# Designing a minibinder against FliT

The target is the flagellar protein FliT from Paraburkholderia.

Target sequence: MTVDGYTLALAKRNGDAADSWKSYARQLEQELVNAKAGLEAMKALKDVVISELAKLDPNHHLMVKENQQNIIHRAYVAYGKPKS

Starting binder sequence: SSSARLSATVRRLLRRIRRFLARNPDLRRRFPRIFRRVYRRLRRRGGGALSPSDIISVIAEALLALLAA

Here is the predicted structure of the unmutated complex.
Amino acid sequence: MTVDGYTLALAKRNGDAADSWKSYARQLEQELVNAKAGLEAMKALKDVVISELAKLDPNHHLMVKENQQNIIHRAYVAYGKPKS
Amino acid sequence: SSSARLSATVRRLLRRIRRFLARNPDLRRRFPRIFRRVYRRLRRRGGGALSPSDIISVIAEALLALLAA
């Protein structure tokens, strides 16, 4: 990706390269804040879905936190990391 | 009645998920594949059509799988 080239293209005056890197760093910080907020929103949405499931089946295996963690771990192995 | 209310719950949950995914493009691309994989696995184990509560469990498991991403 042209992140470094994109950062340089964002430097409006062809000016100080240090100012371009500060702007890029601020952009990365904002992206991290947004990603963290997105993760928290997804956790909250998952909690809502688990709560609805509990109303229907309070003994469902997904009520147990360990079973939830096992699903997350298996998904990390199966979907989230590249295989060589 | 009872079945119709559960179907409405499923639709409401899916609308919330769609709205969330619209703000998260990487997850929007991944969620349908994960959802279908979980759905097919549970359908095979259940021997056919899934009840609305089974659909809610598919949604829950798919969201848990997305947390690993």
């Amino acid at each position: 990706m042209t992140v470094d080239g994109y950062t340089l293209a964002l430097a409006k005056r062809n000016g100080d390269a240090a100012d371009s890197w500060k702007s890029y760093a601020r952009q990365l910080e904002q992206e991290l804040v947004n990603a963290k907020a997105g993760l928290e929103a997804m956790k909250a949405l998952k909690d809502v879905v688990i709560s609805e499931l509990a109303k229907l089946d309070p003994n469902h295996h997904l009520m147990v936190k360990e079973n939830q963690q096992n699903i997350i771990h298996r998904a990390y192995v199966a979907y989230g990391k590249p295989k060589s | 009645s009872s079945s119709a209310r559960l179907s409405a719950t499923v639709r409401r949950l899916l609308r919330r998920i769609r709205r969330f995914l619209a703000r998260n493009p990487d997850l929007r691309r991944r969620f349908p594949r994960i959802f279908r994989r979980v759905y097919r696995r549970l359908r095979r184990r259940g021997g056919g059509a899934l009840s609305p509560s089974d659909i809610i469990s598919v949604i829950a498991e798919a969201l848990l799988a997305l947390l690993a991403a």

Every structure and binding outcome here is a computed prediction, with no measurement behind it.

## Design 1: p.Ala69Met

Relative to the starting binder, is p.Ala69Met predicted to bind more tightly or more loosely?

More tightly. Ala69, in the binder's terminal loop, has no stable contact, whereas methionine rests against the target's Tyr79. Its longer, flexible side chain probably reaches an aromatic surface that alanine cannot. This design becomes the parent, the best so far, on which further mutations are made.

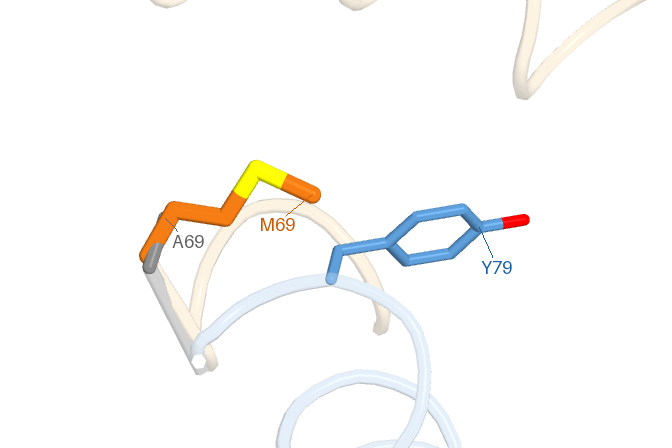
The p.Ala69Met mutation beside target Tyr79, with the old side chain gray, the new one orange and the target residue blue. These views use one predicted model apiece and draw its polar contacts as dashes; the text follows the consensus of the predictions, so the two can differ.

## Design 2: p.Ala60Phe

Should p.Ala60Phe be avoided?

Yes, predicted binding drops sharply. Ala60, in binder helix 3, only grazes target Val49, Ile50 and Leu62. Phenylalanine meets target Lys46, Ile50, Leu62, Gln68 and Ile71, but binder Ser53 and Ser57 lose their packing. The ring may be too bulky here, displacing its own helix despite the added contacts. The parent stays.

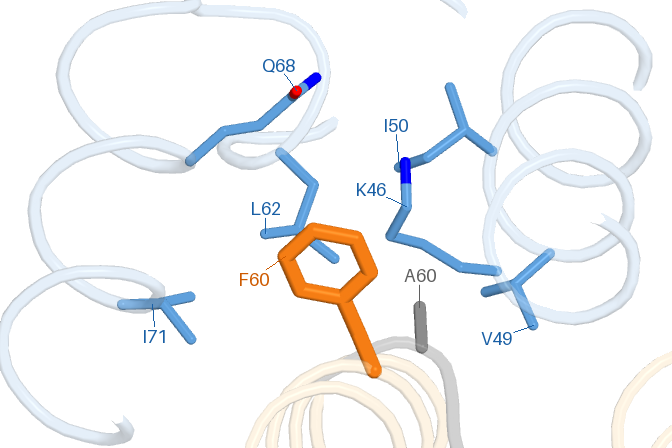
The p.Ala60Phe mutation among target Lys46, Ile50, Leu62, Gln68 and Ile71.

## Design 3: p.Leu66Tyr

Is the p.Leu66Tyr variant a weaker or stronger partner for FliT?

Much weaker, by prediction. Leu66 in binder helix 3 lies against target Met42, and a larger ring with a polar tip may fit that nonpolar site poorly. The variant cannot be placed reliably on the target, so this remains a guess. Leucine is retained.

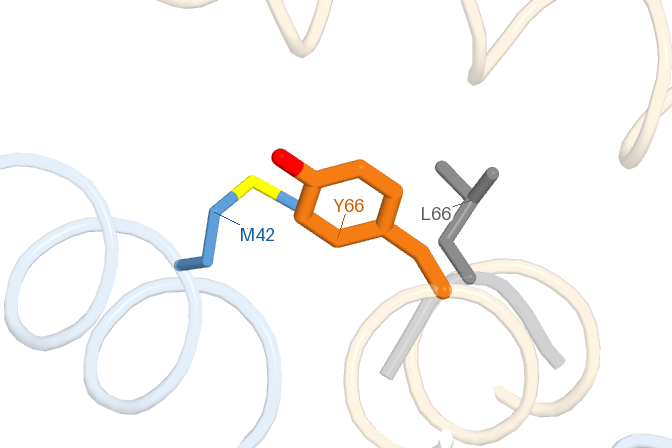
The p.Leu66Tyr mutation beside target Met42.

## Design 4: p.Ile17Met, p.Arg23Tyr and p.Ser53Phe

Do p.Ile17Met, p.Arg23Tyr and p.Ser53Phe together tighten or loosen modelled binding?

They loosen it, so the parent stands. In binder helix 1, Met17 keeps isoleucine's contact with target Leu45, while Tyr23 loses arginine's faint touch on target Ala41. In helix 3, Phe53 reaches beyond target Leu56 to Leu53, Asp57 and His60. Binder Ser57 trades its packing for a hydrogen bond to target His60, and binder Leu67 leaves target Ile72. The ring may shift helix 3, but no mutation can be blamed individually.

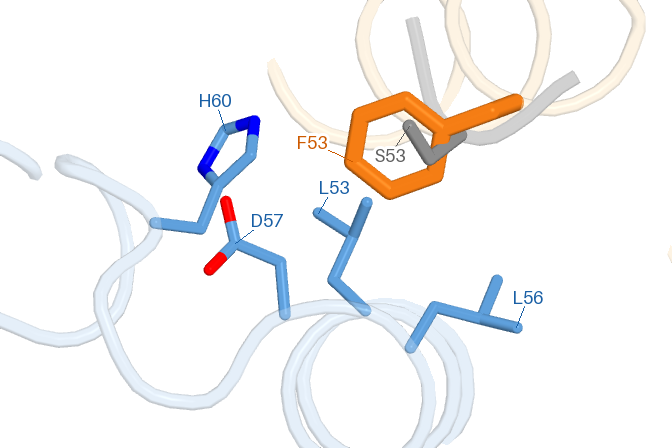
The p.Ser53Phe mutation with target Leu53, Leu56, Asp57 and His60.

## Design 5: p.Arg23His and p.Ala68Val

Should the combination of p.Arg23His and p.Ala68Val be avoided?

Yes, computed binding falls. Binder His23 has no lasting target contact. Val68, in binder helix 3, meets target Ile72, Ala75 and Tyr76 as alanine does, yet its neighbour Leu67 loses target Lys46 and Ile72. Branched valine may hold the helix away, although its effect is not isolated. Neither mutation is kept.

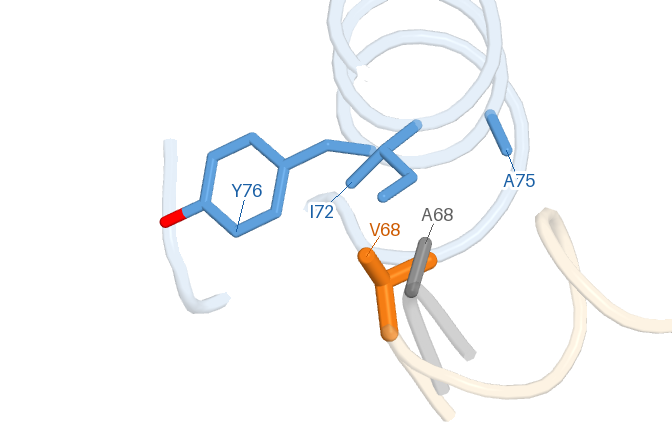
The p.Ala68Val mutation facing target Ile72, Ala75 and Tyr76.

## Design 6: p.Arg16Ile and p.Ala65Leu

With p.Arg16Ile and p.Ala65Leu, is the binder a weaker or stronger partner?

Far weaker, the prediction indicates. Arg16 in binder helix 1 lies along target Leu45 and Val48, whereas isoleucine only brushes Leu45. In helix 3, Leu65 turns slight contacts with target Ile71 and Ala75 into full packing, but binder Leu67 and Ala68 lose contacts. Shorter reach at 16, wedging at 65 or both could be responsible. The parent is unchanged.

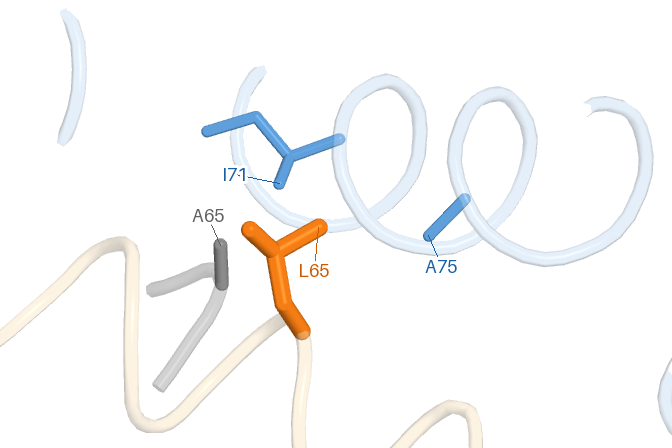
The p.Ala65Leu mutation beside target Ile71 and Ala75.

## Design 7: p.Leu27Tyr and p.Ile34Asn

Compared with the parent, is a binder carrying p.Leu27Tyr and p.Ile34Asn expected to be tighter or looser?

Tighter, and it becomes the new parent. Both positions sit in binder helix 2. Tyr27 retains leucine's contact with target Met42, while Asn34 gives up a marginal one with target Tyr79. Binder Arg30 replaces Arg37 against that tyrosine. Aromatic rings often pair well with methionine, and asparagine suits solvent exposure, so either mutation could contribute.

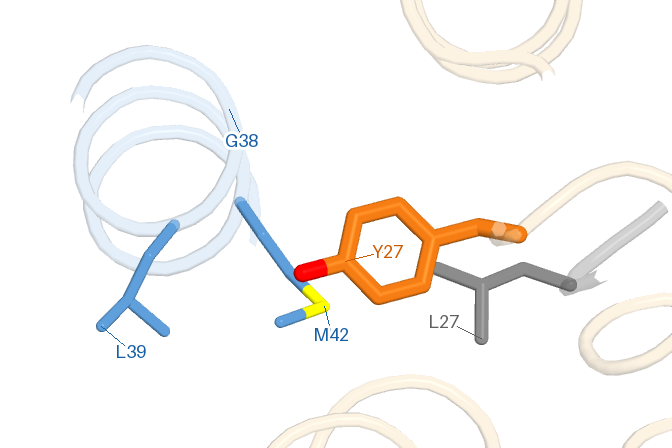
The p.Leu27Tyr mutation near target Gly38, Leu39 and Met42.

## Design 8: p.Pro52Ala and p.Leu67Glu

Is p.Pro52Ala with p.Leu67Glu a pairing to avoid?

Not necessarily; it is predicted to be about neutral. Position 52 of binder helix 3 has no persistent target contact in either form. Glu67 preserves leucine's packing against target Met42, Lys43 and Ile72 and adds a salt bridge to Lys46, while binder Tyr27 loses target Met42. The cost of partly burying a charge may cancel the bridge's benefit. Neither mutation is adopted.

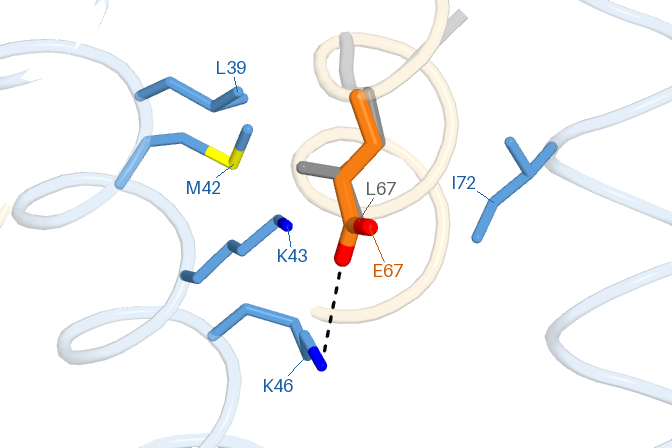
The p.Leu67Glu mutation among target Met42, Lys43, Lys46 and Ile72.

## Design 9: p.Ile17Phe and p.Leu64Gln

Do p.Ile17Phe and p.Leu64Gln make a weaker or stronger partner?

A much weaker one, as modelled. In the parent, Ile17 contacts target Leu45, and Leu64 of helix 3 nestles among target Lys46, Gln68, Ile71 and Ile72. No trustworthy arrangement emerges for the variant. Polar glutamine plausibly spoils a hydrophobic anchor, though phenylalanine could also crowd its site. Both are discarded.

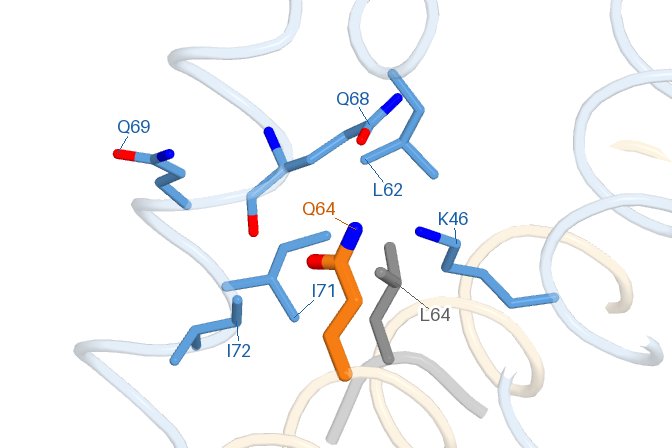
The p.Leu64Gln mutation with target Lys46, Gln68, Ile71 and Ile72.

## Design 10: p.Arg16Gln and p.Ala65Glu

Is binding tighter or looser with p.Arg16Gln and p.Ala65Glu?

Neither; predicted affinity roughly matches the parent, which is retained. Binder Gln16 only skims target Leu45 and Val48, while Glu65 settles against target Ala75. Binder Arg37 takes over from Arg30 at target Tyr79, adding a hydrogen bond. Gains and losses may balance. Evidently, removing Arg16 and enlarging residue 65 need not be costly, so design 6 probably reflects its particular side chains.

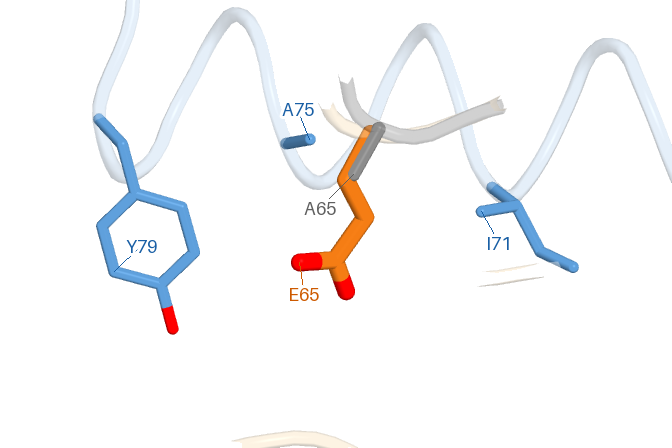
The p.Ala65Glu mutation near target Ile71, Ala75 and Tyr79.

## Design 11: p.Asn34Tyr and p.Leu67Glu

Should p.Asn34Tyr together with p.Leu67Glu be avoided?

Yes, expected binding declines, and the parent stays. Binder Tyr34 gains contact with target Tyr79, and Glu67 again bridges to target Lys46. Meanwhile, binder Arg30 yields its place to Arg37, and Arg16 loses target Leu45. Because Glu67 is tolerated in design 8, suspicion falls on Tyr34, though the contacts do not show why it would hurt.

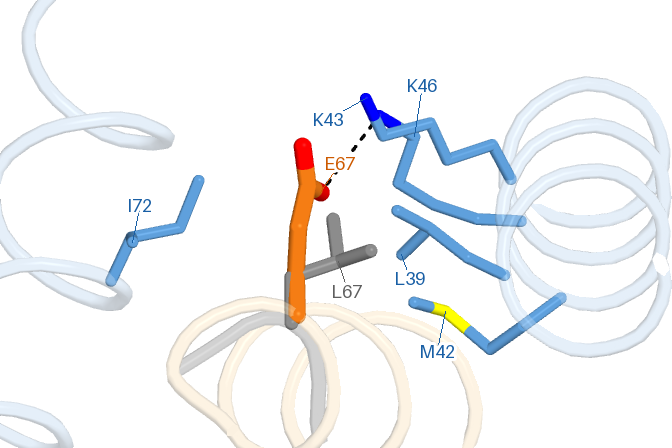
The p.Leu67Glu mutation beside target Met42, Lys43, Lys46 and Ile72.

## Design 12: p.Val58Ile and p.Leu67Glu

Is the variant with p.Val58Ile and p.Leu67Glu a weaker or stronger partner?

Apparently neither, since computed binding is about the same. Neither valine nor isoleucine at 58, in binder helix 3, engages the target steadily. Glu67 forms its bridge to target Lys46, and binder Tyr27 slips off target Met42. As in design 8, the exchange seems to bring no net gain, and the parent remains.

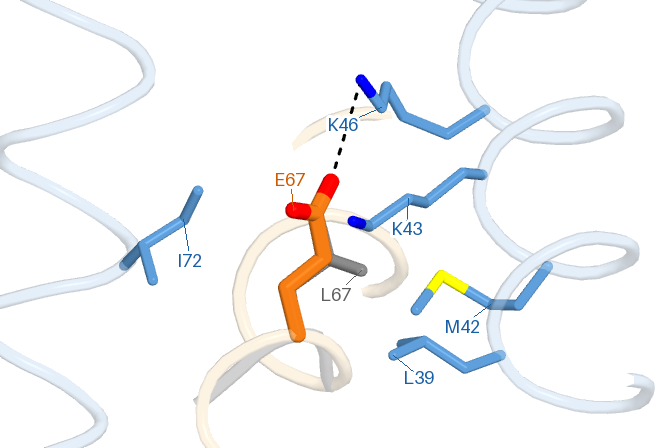
The p.Leu67Glu mutation with target Leu39, Met42, Lys43, Lys46 and Ile72.

## Design 13: p.Tyr27Thr

Relative to the parent, does p.Tyr27Thr bind more tightly or more loosely?

Far more loosely, according to the prediction. Binder Tyr27 reaches target Met42, but threonine finds no stable partner. That loss is an incomplete explanation, since designs 8 and 12 lose the same contact without a net penalty. A large side chain such as leucine or tyrosine may also support the binder's fold, whereas threonine is small and less suited to helices. Tyrosine stays.

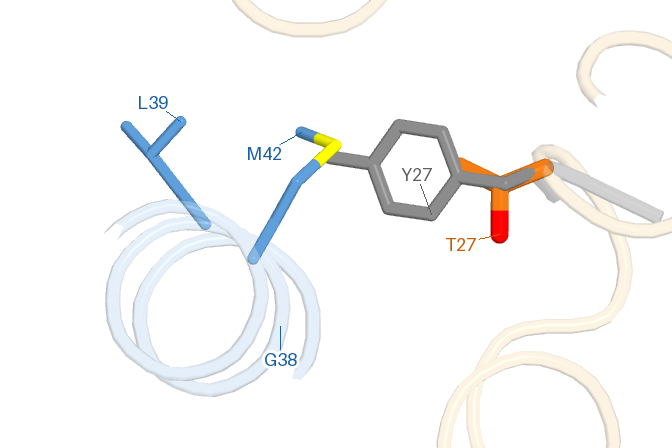
The p.Tyr27Thr mutation near target Gly38, Leu39 and Met42.

## Design 14: p.Leu6Val, p.Ala65Glu and p.Ala68Gly

Should the set of p.Leu6Val, p.Ala65Glu and p.Ala68Gly be avoided?

No, it boosts predicted binding, and all three enter the parent. Val6 in binder helix 1 keeps the contact with target Leu56, and Glu65 presses on target Ala75. Binder Gly68 only grazes target Ile72, Ala75 and Tyr76, where alanine packs, along with Gly80. Binder Leu67 regains target Lys46. Removing a methyl group may let helix 3 seat better, consistent with valine's showing in design 5, but the credit belongs to the set.

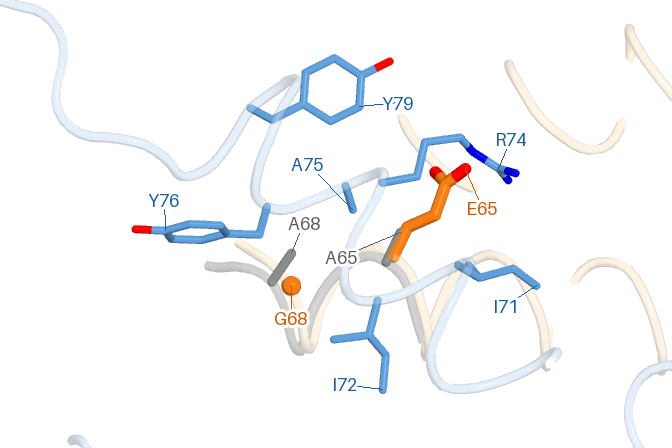
The p.Ala68Gly and p.Ala65Glu mutations facing target Ile71, Ile72, Ala75 and Tyr76.

## Design 15: p.Ser53Gln and p.Leu67Glu

Do p.Ser53Gln and p.Leu67Glu give FliT a weaker or stronger partner?

Neither, it appears from the prediction. Binder Gln53 leans on target Leu56, which serine hardly reaches, and Glu67 pairs with target Lys46. However, binder Tyr27 and Ser57 lose target Met42 and His60, respectively. These changes may offset one another, and neither mutation is carried forward.

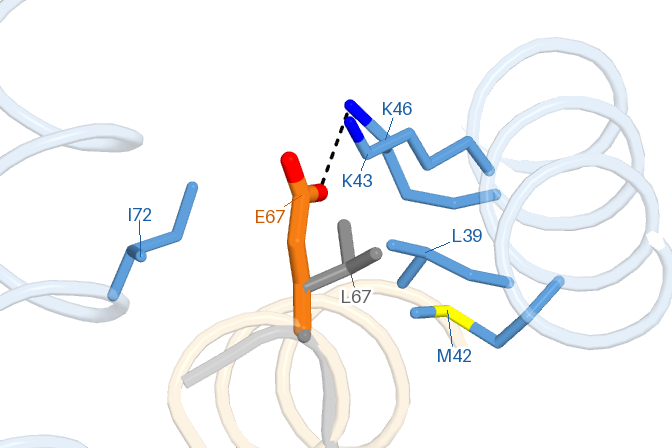
The p.Leu67Glu mutation amid target Met42, Lys43, Lys46 and Ile72.

## Design 16: p.Ala60Glu

Is the p.Ala60Glu variant a tighter or looser binder than the parent?

Much looser, as computed. Binder Ala60 faces the nonpolar target residues Val49, Ile50 and Leu62. The variant's placement is uncertain, but glutamate would probably force both bulk and charge into that space. Together with design 2, this suggests a need for a small residue. Alanine is kept.

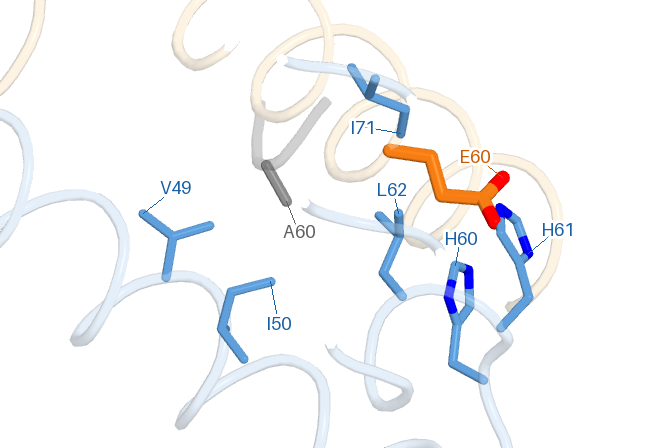
The p.Ala60Glu variant laid onto the parent's pose, near target Val49, Ile50 and Leu62.

## Design 17: p.Ser53Gln

Should p.Ser53Gln on its own be avoided?

Not necessarily; modelled binding is essentially unchanged. Binder Gln53 again gains packing with target Leu56 while Ser57 loses target His60, possibly an even trade. This also implies that Glu67 has little net effect in design 15. The parent stands.

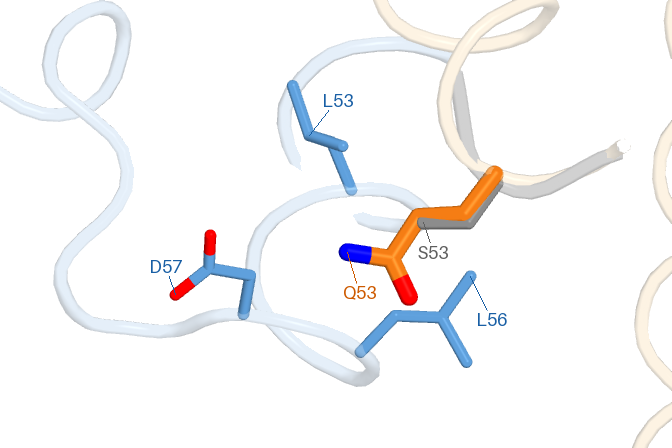
The p.Ser53Gln mutation beside target Leu53, Leu56 and Asp57.

## What FliT wants from a binder

Design 14 is the best overall, with a confidently modelled interface and far better predicted binding than the start. It carries p.Leu6Val, p.Leu27Tyr, p.Ile34Asn, p.Ala65Glu, p.Ala68Gly and p.Ala69Met.

Final binder sequence: SSSARVSATVRRLLRRIRRFLARNPDYRRRFPRNFRRVYRRLRRRGGGALSPSDIISVIAEALLELLGM

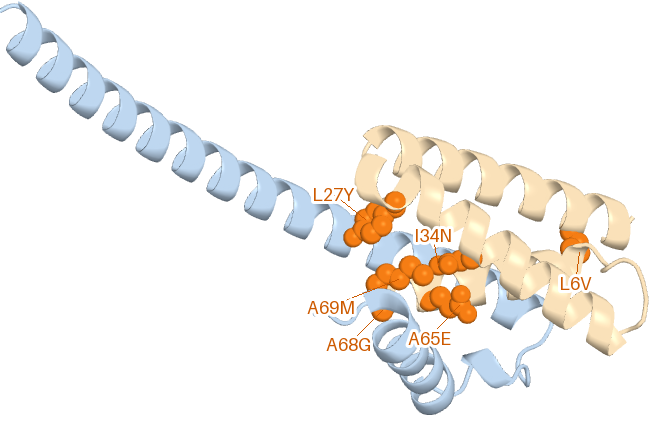
The final complex, with the target pale blue, the binder pale orange and side chains that differ from the start as orange spheres.

The predictions favor a largely hydrophobic interface. Binder helix 3 presents Ile56, Ile59, Leu63, Leu64, Leu66 and Leu67 to a target surface including Met42, Leu45, Val49, Leu53, Ile71 and Ile72. Binder helix 1 adds Val6, Leu13, Ile17 and Phe20, plus a salt bridge from Arg12 to target Glu52. Many of these roles rest on modelled contacts alone.

At the edges, they favor methionine at binder position 69 to reach target Tyr79, the only gain traced to a single mutation, and a large side chain at 27 beside target Met42. Binder position 60 does best with alanine. A small residue at 68 and asparagine at 34 also look preferable, though that evidence comes from combined mutations. Glutamine at 53 and glutamate at 65 or 67 appear tolerated.

The predictions disfavor bulk or charge at binder position 60, tyrosine at 66, threonine at 27 and, less certainly, a polar residue at 64. Extra contacts alone do not promise tighter predicted binding, particularly when neighbouring residues lose their own packing.